# Minibinder mutants against a BadM/Rrf2 family regulator

The target is a BadM/Rrf2 family transcriptional regulator from Bacillota.

Target sequence: MRFSTKGRYGLRAMIDLAVYSNGEHVTLASIAERQGISTNYLEQVFSTLRKSGLVKSAKGAQGGYMLSEVPSDIKVGRILRALEGPLSVTDEDDEEVSENESSIRKCIRINVWEKMNKSLNELVDSITLEDLAEDYRKRNGIDSTMYYI

Starting binder sequence: GPGDYLNLDDYASESVQKQLFDLFEEYEDQLYKNFRAFDYIFYLMASDGMTDELAEDFIAELAQFLEDNPDATEAELIAFLDDFAREHGLEEYQ

Predicted structure:
Amino acid sequence: MRFSTKGRYGLRAMIDLAVYSNGEHVTLASIAERQGISTNYLEQVFSTLRKSGLVKSAKGAQGGYMLSEVPSDIKVGRILRALEGPLSVTDEDDEEVSENESSIRKCIRINVWEKMNKSLNELVDSITLEDLAEDYRKRNGIDSTMYYI
Amino acid sequence: GPGDYLNLDDYASESVQKQLFDLFEEYEDQLYKNFRAFDYIFYLMASDGMTDELAEDFIAELAQFLEDNPDATEAELIAFLDDFAREHGLEEYQ
């Protein structure tokens, strides 16, 4: 399994939004500058996130986004599935498993692939956006130690 | 301008959008910091004359350019985009 650029940049953007929002909208330009991503590319990512109900947008010339929910209520799996669709360790088409699947392929699907998919989804659903935002703040909050010194 | 966001859903089919994002994935290292070129690519994709068929040609030609020119500067990439726009009667990015 490989996550797309859209998935990876979207997760980075959501962490950025969680860290730098104080209940206010964060502009795309500021997220783009901090994360090193094109503003137009990031808009495509945020359009998907908005349709999924993960973020809200503002009207007007300045534009911007905020989270629809508090970061501790947003599971990483929800973000990844909004950007990637269903998460699976294999790339095989589901139509093959519903019709003329051989008994050995069914054995592997049920006992290996489906179990791995369940574990993958449980893992990403055990991590919240707040967990990631907290880790990011520690790494970039910089050294609160250095700031006090 | 007003409504600063380009939403490709208004301009390109899901298939074309997938091809474009697949290209971004494959050539991420060459495209990652070329923000004007990224903006130009989206501008062309949203152009009135950019049909799905022309967009597929654009994506294929862009992929070939990036493959052939791994060290292309942003200026060289923009020149490619300018040439494509002129060849196909599309408006050049300002």

All structures and binding effects are computed predictions, not measurements.

## The N-terminal loop and helix 1

For F21S, in binder helix 1, the predicted binding outlook is negative. Serine replaces a large aromatic side chain with a small polar one. Neither the starting binder nor this mutant can be placed reliably on the target, so contacts cannot explain the decline. The starting binder remains the parent sequence.

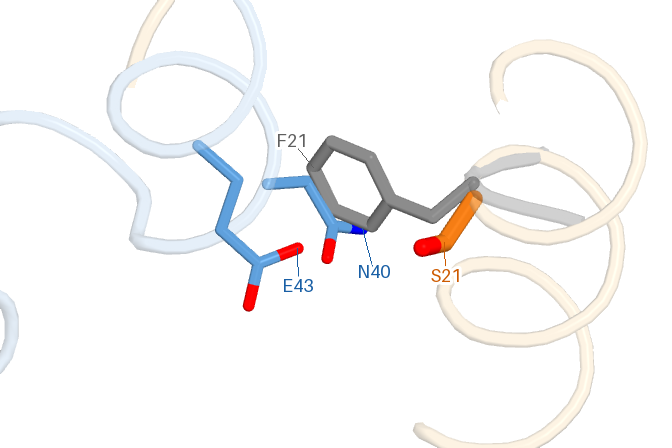
F21S near target N40 and E43, with the old binder laid onto the new pose, the old side chain gray, the new one orange and target residues blue. Throughout, dashed lines are the polar contacts of just the one model drawn; some don't hold up in repeat predictions, and the text doesn't count them.

L6V, in the binder's N-terminal loop, is worth a look because it is predicted to improve binding. The binder now takes a defined position, with the V6 backbone hydrogen bonding to target N40 and Q44. Since these bonds use the main chain, the β-branched valine may help indirectly, by favoring a suitable loop shape. This mutant becomes the parent sequence.

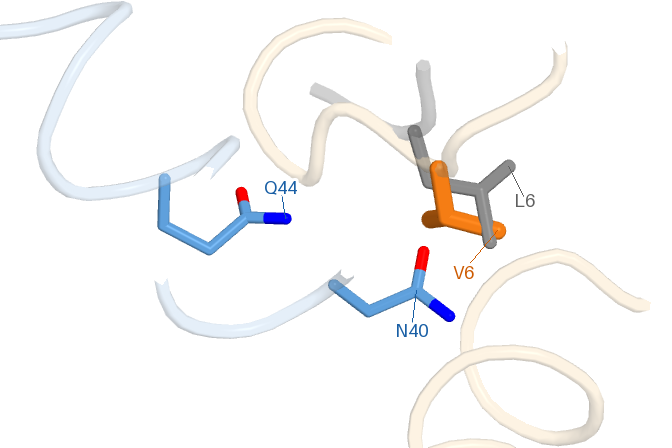
L6V with target N40 and Q44.

Next is E28D, in helix 1. Predicted affinity for the target worsens sharply. Binder E28 lies against target T5 and Y9, forms a salt bridge with R8 and hydrogen bonds to Y9, whereas the mutant has no dependable binding mode. Aspartate keeps the charge but is one methylene shorter, which suggests that reach matters here. E28 stays.

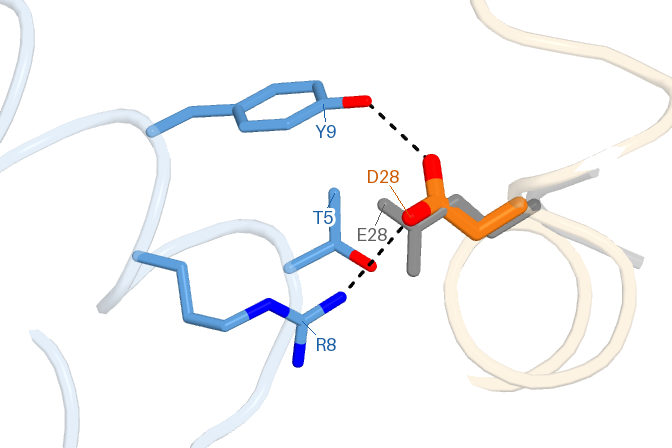
E28D with target T5, R8 and Y9.

The computed outlook for the loop mutation L8Q is strongly negative. The backbone of binder L8 hydrogen bonds to target Q44, but with glutamine the binder's placement becomes uncertain. Glutamine has the same backbone groups, so the loss may reflect a need for leucine's nonpolar side chain. L8 is retained.

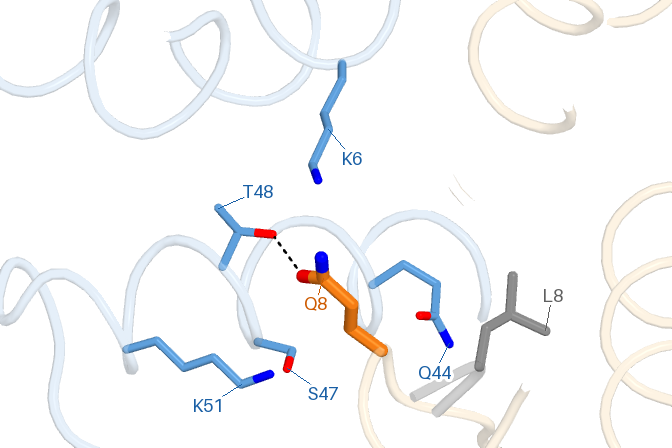
L8Q with target K6, Q44, S47, T48 and K51.

F21D merits attention because it greatly impairs modelled binding. In the parent sequence, this helix 1 phenylalanine rests against target Y41 and Q44, while the mutant finds no convincing fit. Both serine and aspartate fare worse than phenylalanine, consistent with a site that needs hydrophobic bulk. F21 is kept.

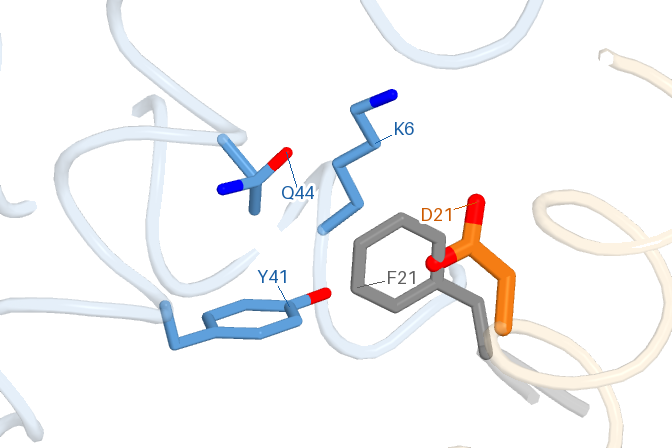
F21D with target K6, Y41 and Q44.

With L8E in the loop, predicted affinity falls steeply. The complex is no longer well defined, leaving no assurance of the backbone bond to target Q44. Neutral glutamine is also costly here, so losing leucine is a likelier cause than adding charge alone. The parent sequence is unchanged.

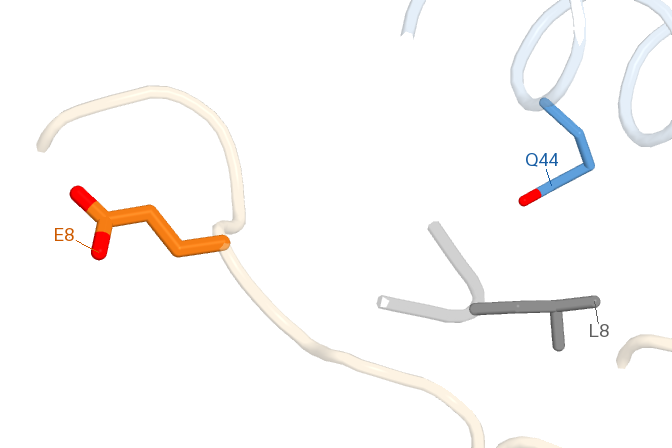
L8E near target Q44, with the mutant laid onto the earlier design's pose.

For V6S, also in the loop, the expected effect on binding is strongly negative. Where valine allows backbone hydrogen bonds to target N40 and Q44, serine leaves the binder without a settled orientation. A small polar residue may make the loop too flexible to present its backbone. The mutation is dropped.

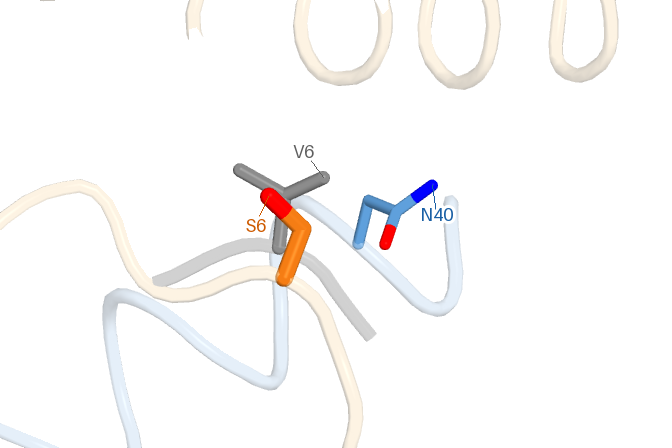
V6S with target N40.

V6A is of interest because it weakens predicted binding, though less severely than serine. Placement again becomes unreliable, and with it the backbone bonds to target N40 and Q44. Alanine and leucine are both nonpolar and both trail valine, which points to size or β-branching more than hydrophobicity alone. V6 stays.

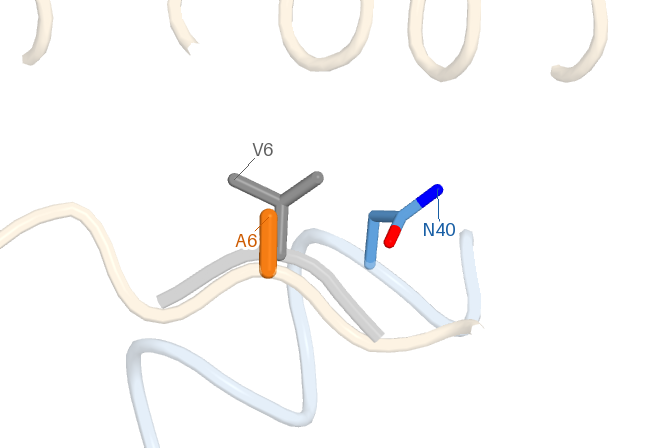
V6A with target N40.

Back in helix 1 comes E28V. Computed affinity is much reduced. Valine can supply neither glutamate's salt bridge to target R8 nor its hydrogen bond to Y9, and no trustworthy complex emerges. Together with E28D, this suggests that the site needs a carboxylate on a sufficiently long side chain. Glutamate is retained.

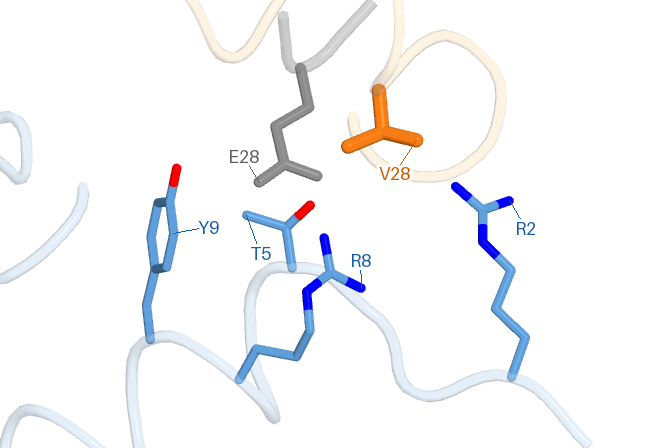
E28V with target R2, T5, R8 and Y9.

The modelled outlook for N7Y, in the loop, is very unfavorable. Binder N7 hydrogen bonds to target S47, while the tyrosine mutant cannot be positioned with confidence. The bulky ring probably cannot reproduce the geometry of the compact amide. The parent sequence keeps N7.

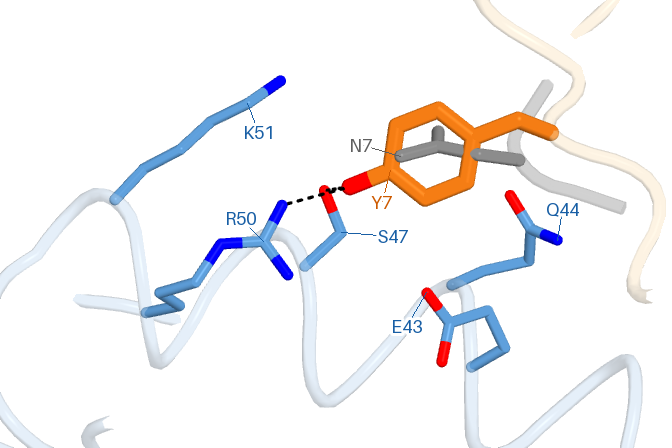
N7Y with target E43, Q44, S47, R50 and K51.

## Helix 1 against the target's N-terminal segment

Y32M deserves a look because it is predicted to strengthen binding. Tyrosine and methionine at this helix 1 position both contact target Y9, so the contacts alone do not explain the gain. The flexible thioether side chain may fit the target's ring more comfortably. Y32M joins L6V in the parent sequence.

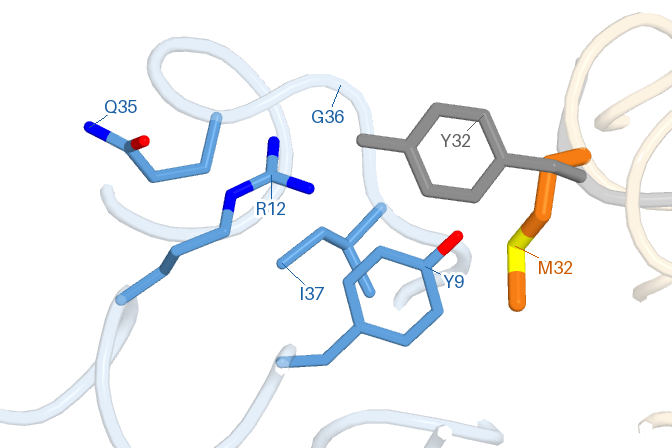
Y32M with target Y9, R12, Q35, G36 and I37.

With E25D, in the same helix, predicted affinity improves. Binder E25 lies against target S4 and T5, hydrogen bonds to the T5 backbone and side chain, and forms a salt bridge with R8. D25 keeps the S4 contact and the hydrogen bonds but gives up the salt bridge and the T5 packing, while binder M32 now reaches T5. The shorter carboxylate may sit better at the start of this target helix, where exposed backbone NH groups favor an acceptor. E25D is carried forward.

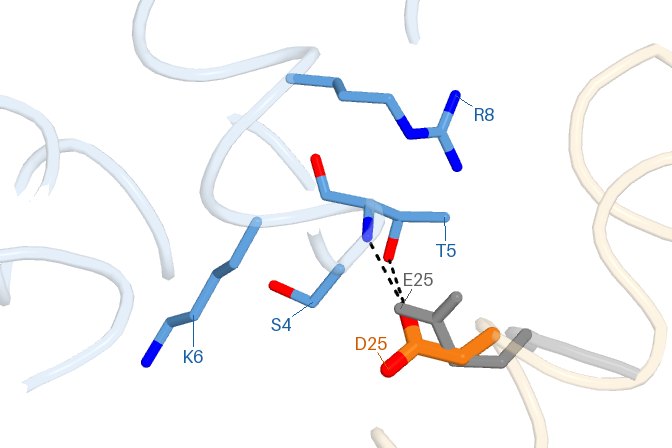
E25D with target S4, T5, K6 and R8.

For E28K, also in helix 1, the predicted outlook is strongly negative. Lysine only grazes target T5, and glutamate's salt bridge to R8 and its packing and hydrogen bond with Y9 are gone. Repulsion from the arginine plausibly adds to the cost of losing the carboxylate. E28 remains.

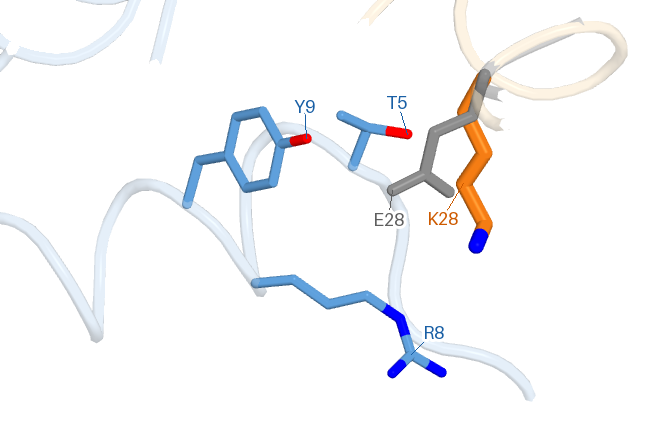
E28K with target T5, R8 and Y9.

## Helix 2 against target S38 and Y41

F38M, in binder helix 2, is notable because it improves computed binding. Methionine rests against target S38 and Y41 just as phenylalanine does, while binder M32 loses its contact with target T5. These contacts do not account for the gain, although a more adaptable side chain may fit the surface better. F38M enters the parent sequence.

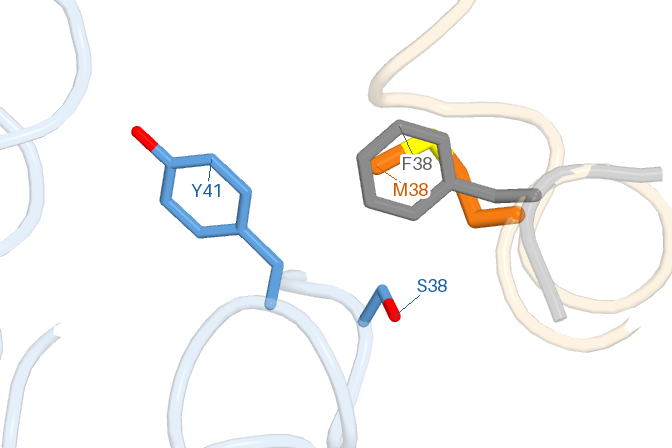
F38M with target S38 and Y41.

## Acidic positions in the loop and helix 1

With the loop mutation D4E, predicted affinity is roughly maintained. Neither aspartate nor glutamate makes a persistent contact with the target, so the extra methylene probably has little to act on. The parent sequence keeps D4.

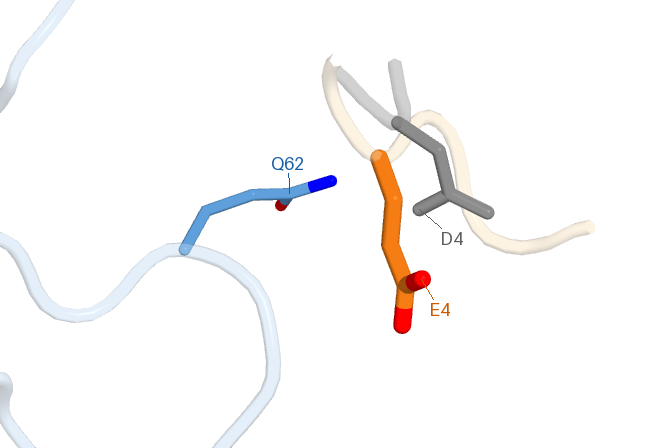
D4E with target Q62.

The expected binding outlook for D25N, in helix 1, is about neutral. Asparagine preserves the contact with target S4 and the hydrogen bond to the T5 backbone. The bond to the T5 side chain is lost, as is the one between binder N7 and target S47. Given that aspartate also outperforms glutamate, a short hydrogen bond acceptor seems more important here than charge. D25 is retained.

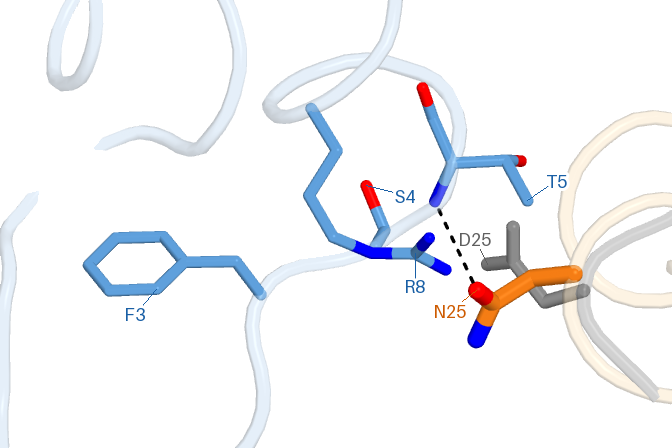
D25N with target F3, S4, T5 and R8.

## The whole interface

The best design carries L6V, E25D, Y32M and F38M. It is predicted to bind far better than the starting binder, and its interface is modelled with confidence.

Final binder sequence: GPGDYVNLDDYASESVQKQLFDLFDEYEDQLMKNFRAMDYIFYLMASDGMTDELAEDFIAELAQFLEDNPDATEAELIAFLDDFAREHGLEEYQ

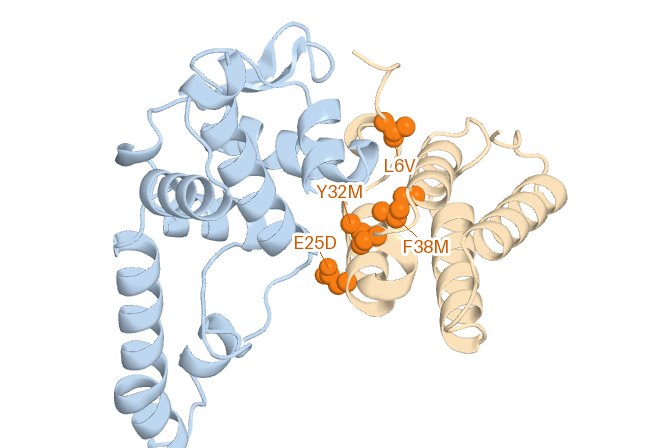
The final complex, with the target pale blue, the binder pale orange and side chains that differ from the start as orange spheres.

In the binder's loop, the predictions favor valine at position 6 and leucine at position 8, whose backbones hydrogen bond to target Q44, with V6 also reaching N40. Between them, the compact amide of N7 suits target S47. Binder Y5 covers target L28, T39 and E43, and binder D9 pairs with target K51, though neither Y5 nor D9 is tested by mutation.

Along helix 1, the predictions favor phenylalanine at position 21 against target K6, Y41 and Q44, and a short acceptor, aspartate or asparagine, at position 25 for the target T5 backbone. They call for glutamate at position 28, reaching target R8 and Y9. Methionine is preferred to the starting aromatics at position 32, against target Y9 and Y41, and at position 38 in helix 2, against target S38 and Y41. The unvaried binder residues F24, F35 and F42 add packing across target G36, I37, N40, Y41 and Q44, and binder D39 hydrogen bonds to N40.

The predictions argue against small polar residues at binder position 21, glutamine or glutamate at 8, tyrosine at 7, and leucine, alanine or serine at 6. They also strongly disfavor shortening E28, removing its charge or reversing it.